# Tuning a nanobody against a Prochlorococcus nucleoside phosphorylase

The target is pyrimidine/purine nucleoside phosphorylase from Prochlorococcus marinus: MIQKKTLGVMLEGGYEFKTASRKLMQIHSGKLNVKIEGDQDWTFITEGMDFNVPKNSSFCLEVLELVNYTCSYFDD

The starting nanobody, numbered sequentially like the target: EVQLVESGGGLVRAGGSLRLSCAASLRPSEFSISQMGWFRQDPGKEREFVAAIDWFDGSTSYPDSVKGRFTISKDNARNAVYLQMNNLKPEDTAVYYCAVGWGSGLVPSSFDYWGQGTQVTVSS

Predicted structure:
């Protein structure tokens, strides 16, 4: 069940996130690399792609070009 | 209409700690914020993102420059957020602003209401 859906912008740079609920990040423009807790390697994401982050987890981003995104929150 | 009141700034030696607080007052019941956060700014520079916390689920985000050293937390009952700043460095010297907004973006334009700022100075 989707609890919330937001629009967002991130500037170039590195970021660390800690999740409570599961999130779906949908990238509408820009470029980033993502590494979710437990992954061996970074994954490249660009416009039209998305990635899912489990609840009670963390992920790191390296934003290469300013990103516009939708973040959906799930209560599973 | 939201009013934000910051406190906890000051002068501290490098390696030290400070705890910033920000309380939102007079928040309407229908006003549904998405997040609260902290930014910092030196004179002549753009405001820099420092930390954000999702108001509903408590998810947090930080830029790499502060990760592992700064912790944001919230108290929904008090409409407040806190920033615990550990292992402070001279480059952390800035005016720190509390902000609230409806989006999930981590840029100043994603935040709709701002506090007056509190000075943090870290001496070597």
């Amino acid at each position: 069940m989707i609890q919330k859906k937001t629009l967002g912008v991130m500037l170039e740079g590195g970021y660390e996130f800690k999740t409570a609920s599961r999130k779906l990040m949908q990238i509408h423009s820009g470029k980033l690399n993502v590494k979710i807790e437990g992954d061996q390697d970074w994954t490249f994401i660009t416009e039209g792609m998305d990635f899912n982050v489990p609840k009670n987890s963390s992920f790191c981003l390296e934003v290469l070009e300013l990103v516009n995104y939708t973040c959906s929150y799930f209560d599973d | 209409e939201v009013q934000l009141v910051e406190s906890g700034g000051g002068l501290v030696r490098a390696g030290g700690s400070l705890r910033l607080s920000c309380a939102a007052s007079l928040r309407p019941s229908e006003f549904s914020i998405s997040q609260m956060g902290w930014f910092r700014q030196d004179p002549g520079k753009e405001r820099e993102f420092v930390a954000a916390i999702d108001w509903f689920d408590g998810s947090t985000s930080y830029p790499d420059s502060v990760k592992g050293r700064f912790t944001i937390s919230k108290d929904n009952a008090r409409n407040a957020v806190y920033l615990q700043m550990n292992n402070l460095k001279p480059e952390d010297t800035a005016v720190y602003y509390c902000a609230v907004g409806w989006g999930s973006g981590l840029v100043p334009s994603s935040f709709d209401y701002w506090g007056q700022g509190t000075q943090v100075t870290v001496s070597s």

All structures and binding effects here are a model's predictions, not measurements.

## 1. Ser34 to Met and Thr60 to Pro

The nanobody's Ser34, in CDR1, hydrogen-bonds to target Lys4, while Thr60, in CDR2, pairs backbones with target Lys18. This mutant's affinity is estimated to be far below that of the baseline, our starting design. The model cannot place it reliably. Methionine lacks serine's hydroxyl and proline lacks a backbone NH, so either could be responsible.

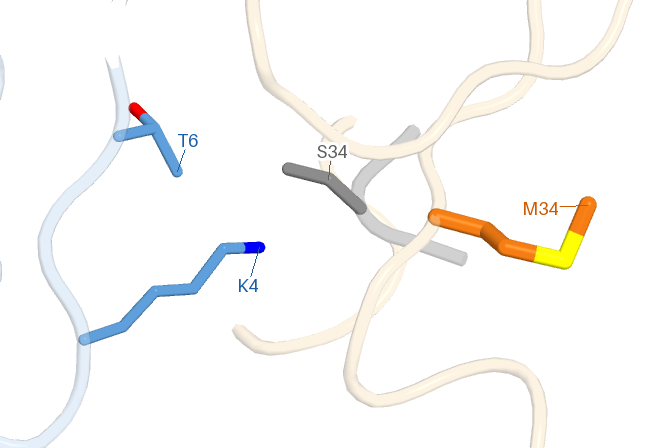
Ser34 to Met near target Lys4 and Thr6, overlaid on the baseline pose, with the old side chain gray, the new one orange and the target blue. Here and below, any dashes link polar atoms that lie close in one sampled model; the text goes by what most predictions agree on, which may be fewer bonds.

## 2. Gly105 to Pro and Val107 to Thr

In CDR3, Gly105 grazes target Leu7, Gly8, Val9 and Tyr69, and Val107 rests against target Val9 and Leu11. Think of this pair as a large predicted downgrade. No dependable pose emerges. Proline may distort the loop, or threonine may be too polar for its greasy neighbors.

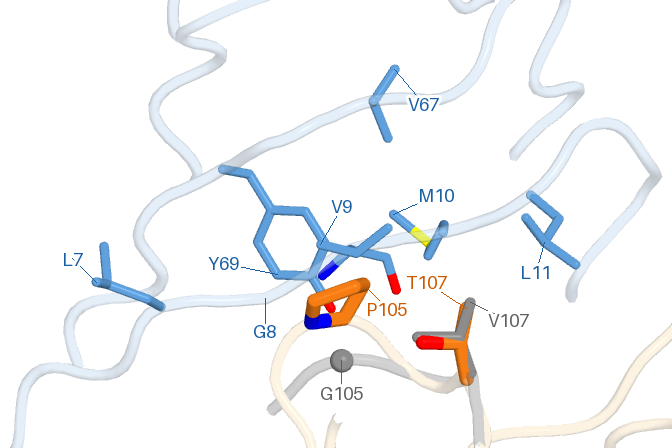
Gly105 to Pro and Val107 to Thr, overlaid on the baseline pose beside target Leu7 through Leu11 and Tyr69.

## 3. Val107 to Leu

This substitution lengthens the side chain facing target Val9 and Leu11. Against the baseline, the prediction is worse. Leucine touches the same residues, so the contacts don't explain the drop, though valine's compact shape may fit better.

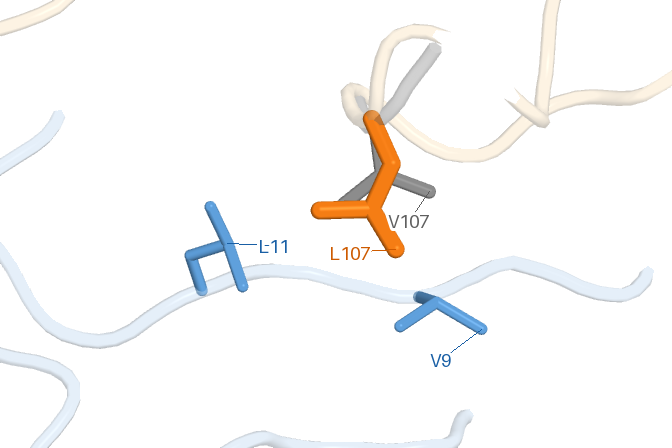
Val107 to Leu with target Val9 and Leu11.

## 4. Gly105 to Ala

Alanine adds a methyl group where Gly105 skims target Leu7 through Val9 and Tyr69. Estimated affinity falls far below the baseline's, and the binding pose becomes uncertain. This position probably needs glycine's tiny size or backbone freedom, which would also account for mutant 2.

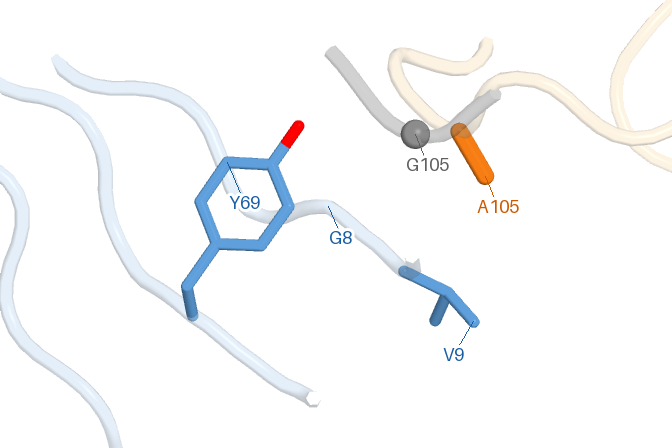
Gly105 to Ala with target Gly8, Val9 and Tyr69.

## 5. Trp55 to Ile

Trp55 sits in CDR2 with no lasting target contact. Think of this substitution as a predicted upgrade, and Ile55 joins the baseline. Isoleucine makes no lasting contact either, so any benefit is presumably indirect.

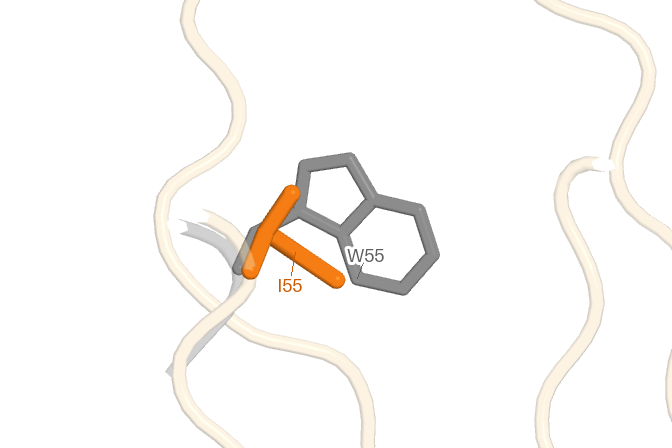
Trp55 to Ile, with no target residue near enough to show.

## 6. Pro28 to Ala and Ser110 to Asp

Neither Pro28 in CDR1 nor Ser110 in CDR3 steadily engages the target. The modelled result is better than the baseline, and both substitutions carry forward. Asp110 hydrogen-bonds to the backbone of target Val9, and Val107 now also reaches target Met10, while Ala28 stays out of contact. A carboxylate is a good partner for a backbone NH, but this pair doesn't isolate its contribution.

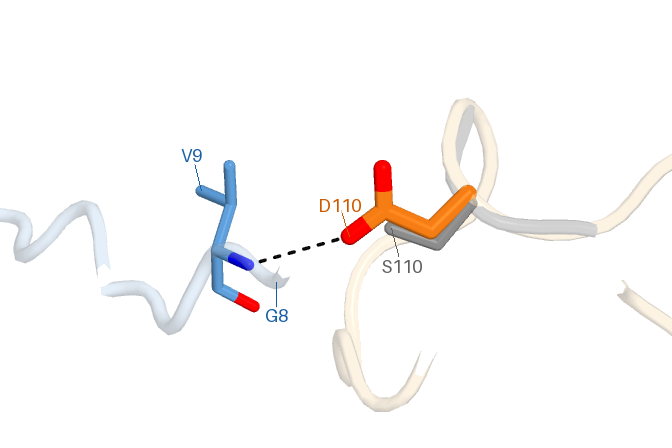
Ser110 to Asp with target Gly8 and Val9.

## 7. Ser109 to Glu

Ser109 is another CDR3 residue without a regular partner on the target. The mutant's affinity is estimated to be close to the baseline's, so the baseline stands. Glutamate finds no partner either, which likely explains the indifference.

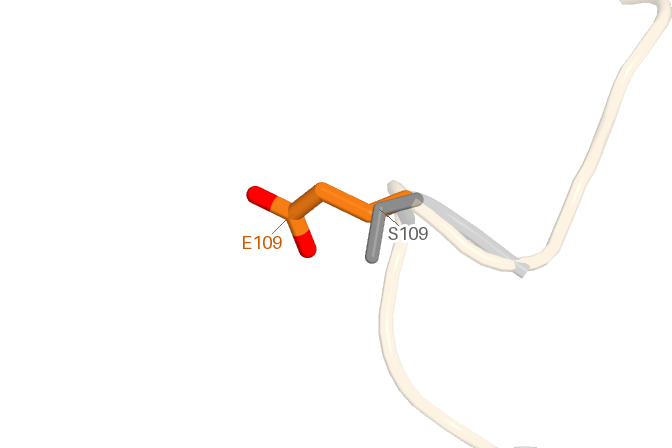
Ser109 to Glu, with no target residue within drawing distance.

## 8. Ile33 to Asp and Ser109 to Glu

Like Ser109, Ile33 in CDR1 has no consistent target contact. Count this pair as a predicted upgrade, with both substitutions entering the baseline. Asp33's backbone hydrogen-bonds to target Lys4, while Ser34 loses its bonding there and framework Asp64 loses a bond to target Tyr15's backbone. Glu109 still finds no partner and was neutral alone, so Asp33 probably drives the gain, perhaps by placing negative charge near the lysine.

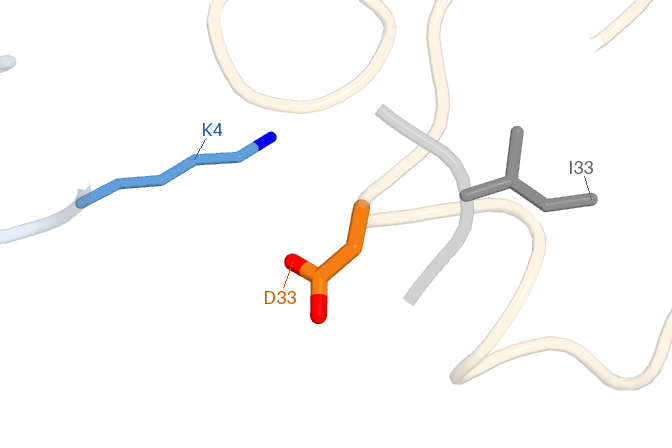
Ile33 to Asp with target Lys4.

## 9. Asp57 to Glu and Asp110 to Arg

Asp57 in CDR2 forms a salt bridge with target Lys23, hydrogen-bonds to Ser21, and nestles against Ala20, Ser21 and Tyr73. Asp110 holds target Val9's backbone. The computed verdict is much worse than the baseline. Glu57 keeps the salt bridge but loses its packing on Ala20 and Ser21 and the bond to Ser21's side chain. Arg110 only brushes target Leu7 and Val9, and Asp33 releases target Lys4. Either extra length at 57 or reversed charge at 110 could be costly.

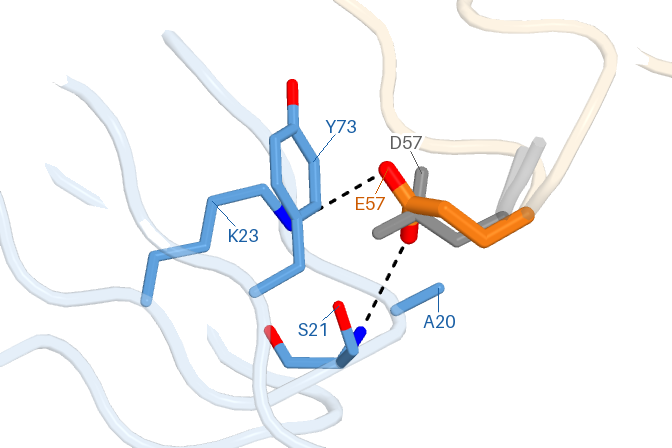
Asp57 to Glu with target Ala20, Ser21, Lys23 and Tyr73.

## 10. Ser104 to Pro

Ser104 ties CDR3 to the target through hydrogen bonds with Thr6, Tyr69 and the backbone of Leu7. Affinity is estimated to be much lower than the baseline's. Proline leans on target Thr6, Leu7 and Gly8, but those bonds vanish, as do the Asp33 and Val107 contacts with target Lys4 and Met10. Packing apparently cannot replace serine's hydroxyl and backbone NH along this strand.

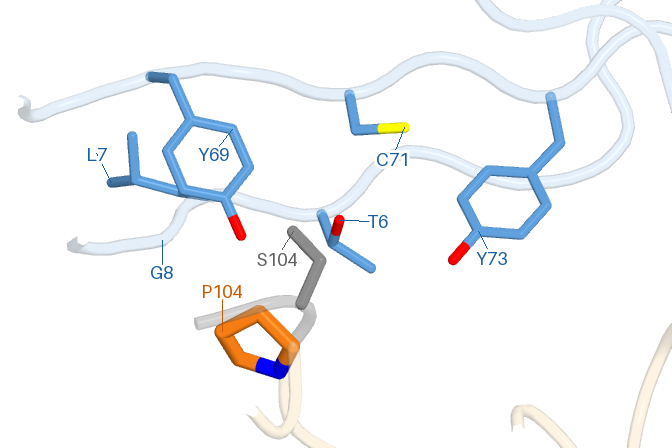
Ser104 to Pro with target Thr6, Leu7, Gly8 and Tyr69.

## 11. Gly103 to Arg and Leu106 to Ile

In CDR3, Gly103 lightly touches target Thr6 and Leu7. Leu106 pairs backbones with target Val9 and lies against Met10, Tyr15 and Phe17. Think of this mutant as a predicted downgrade. Arg103 settles on target Leu7, while Ile106 keeps its contacts except for Phe17. Isoleucine's earlier branching may shorten its reach, though arginine could also contribute to the drop.

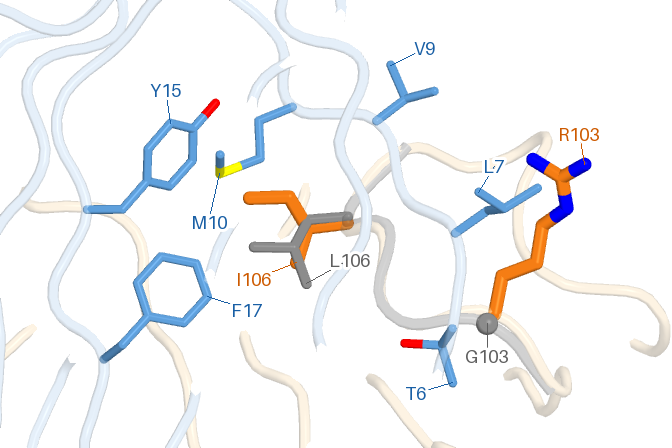
Leu106 to Ile and Gly103 to Arg with target Thr6, Leu7, Val9, Met10, Tyr15 and Phe17.

## 12. Ser59 to Trp

Ser59 in CDR2 hydrogen-bonds to target Lys23 and the backbone of Ala20. Mutant and baseline come out about even in the prediction, and serine stays. Tryptophan spreads over target Phe17, Thr19, Ala20, Lys23, Val53 and Phe59. It bonds to target Ser21's backbone as Asp57 loses that link, and Asp54 gains a salt bridge with target Lys23. The new interactions seem to just offset the lost ones.

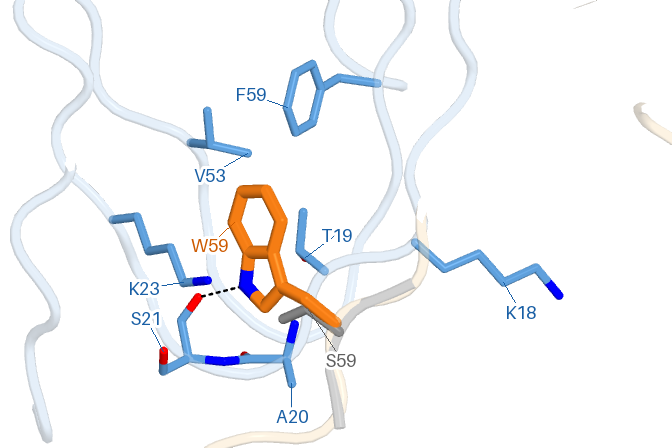
Ser59 to Trp with target Thr19, Ala20, Ser21, Lys23, Val53 and Phe59.

## 13. Ser59 to Pro and Asp110 to Arg

These positions hydrogen-bond to the target, Ser59 at Ala20 and Lys23, and Asp110 at Val9. Estimated affinity lands far below the baseline's, without a trustworthy pose. Position 59 tolerates tryptophan, so proline's backbone constraint is a likelier problem than losing the hydroxyl. Arg110, shared with mutant 9, is also suspect.

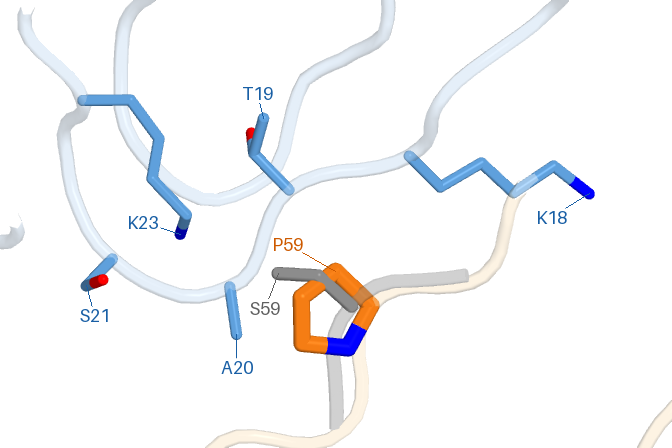
Ser59 to Pro with target Lys18 through Ser21 and Lys23.

## 14. Asp33 to Ile and Asp57 to Trp

Asp33's backbone contacts target Lys4, and Asp57 engages target Ala20, Ser21, Lys23 and Tyr73. Consider this pair a major predicted downgrade. The model settles on no convincing complex. Earlier baselines docked with Ile33, which points toward Trp57, a bulky residue unable to form the salt bridge.

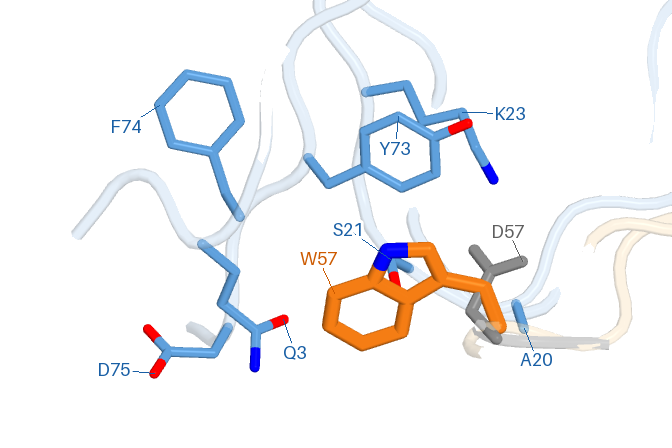
Asp57 to Trp, overlaid on the baseline pose near target Ala20, Ser21, Lys23 and Tyr73.

## 15. Asp54 to Tyr and Phe56 to Tyr

In CDR2, Asp54 touches and hydrogen-bonds to target Tyr73, while Phe56 covers target Gln3, Lys4 and Tyr73. Relative to the baseline, the prediction is far worse. Tyr54 still touches Tyr73 but bonds to Lys4 instead. Tyr56 has no stable contact, and Asp57 also slips off Tyr73. The larger side chains may disrupt the loop's fit, though their effects can't be separated.

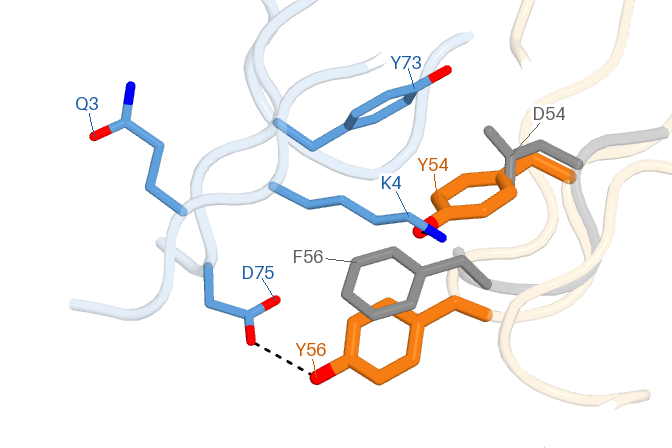
Asp54 to Tyr and Phe56 to Tyr with target Gln3, Lys4 and Tyr73.

## 16. Asp110 to Leu

Leucine replaces the carboxylate bonded to target Val9's backbone. This mutant's affinity is estimated to be far lower than the baseline's. Leu110 lies against target Gly8 and Val9 without the hydrogen bond, and Val107 loses target Met10. That suggests this strand edge needs an acceptor, consistent with both Arg110 mutants.

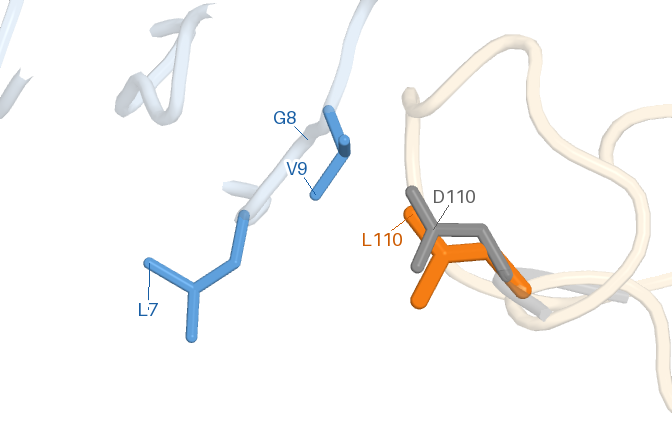
Asp110 to Leu with target Leu7, Gly8 and Val9.

## 17. Asp57 to Leu and Ser104 to Glu

Asp57 anchors CDR2 at target Ser21 and Lys23, and Ser104 anchors CDR3 at target Thr6, Leu7 and Tyr69. Think of this pair as a steep predicted downgrade. No reliable pose remains. Leucine removes a paired charge and glutamate may crowd a snug polar site, so either could be to blame.

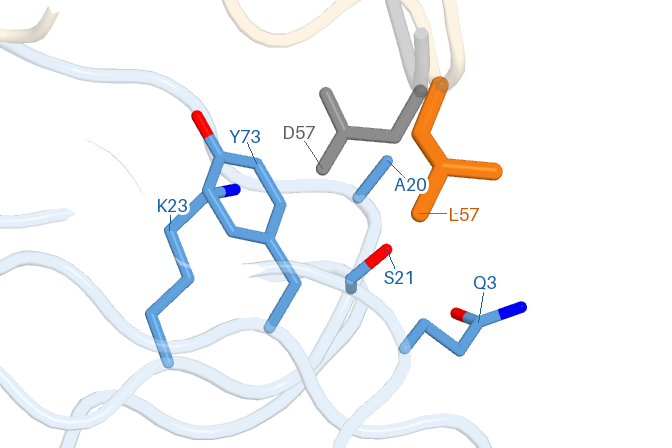
Asp57 to Leu, overlaid on the baseline pose near target Ala20, Ser21, Lys23 and Tyr73.

## What this target wants

The best design is mutant 8, carrying Pro28 to Ala, Ile33 to Asp, Trp55 to Ile, Ser109 to Glu and Ser110 to Asp. It has a confidently modelled interface and is predicted to bind far better than the start.

Its sequence: EVQLVESGGGLVRAGGSLRLSCAASLRASEFSDSQMGWFRQDPGKEREFVAAIDIFDGSTSYPDSVKGRFTISKDNARNAVYLQMNNLKPEDTAVYYCAVGWGSGLVPEDFDYWGQGTQVTVSS

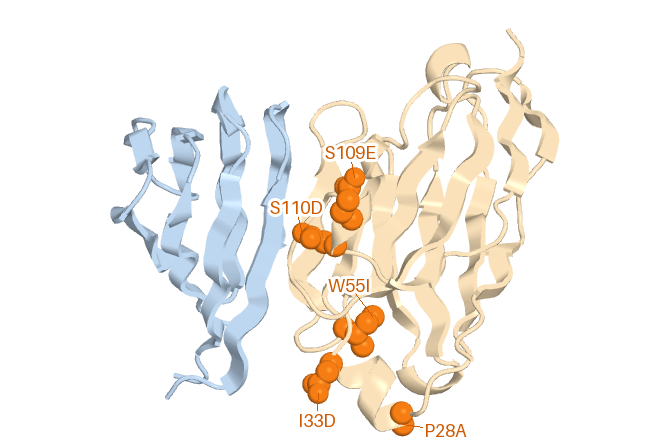
The final complex, with the target pale blue, the nanobody pale orange and the substituted side chains as orange spheres.

The predictions favor a close fit along the target's strands. In CDR3, that means a small hydrogen-bonding Ser104, glycine at 105, hydrophobic Leu106 and Val107 against target Val9 through Leu11, and an acceptor such as Asp110 for target Val9's backbone. Nanobody Thr60, Tyr62 and Asp64 add backbone pairing with target Lys18, Glu16 and Gly14.

Around target Lys4, Lys23 and Tyr73, the model favors short acids at 33, 54 and 57 alongside aromatic Phe56, although these positions were changed only in pairs. It prefers isoleucine to tryptophan at 55, and accepts serine or tryptophan at 59 and serine or glutamate at 109.

The predictions argue against prolines in the contacting segments, added bulk at 105 or 107, and trading the hydrogen bonds of Ser104 or Asp110 for hydrophobic packing.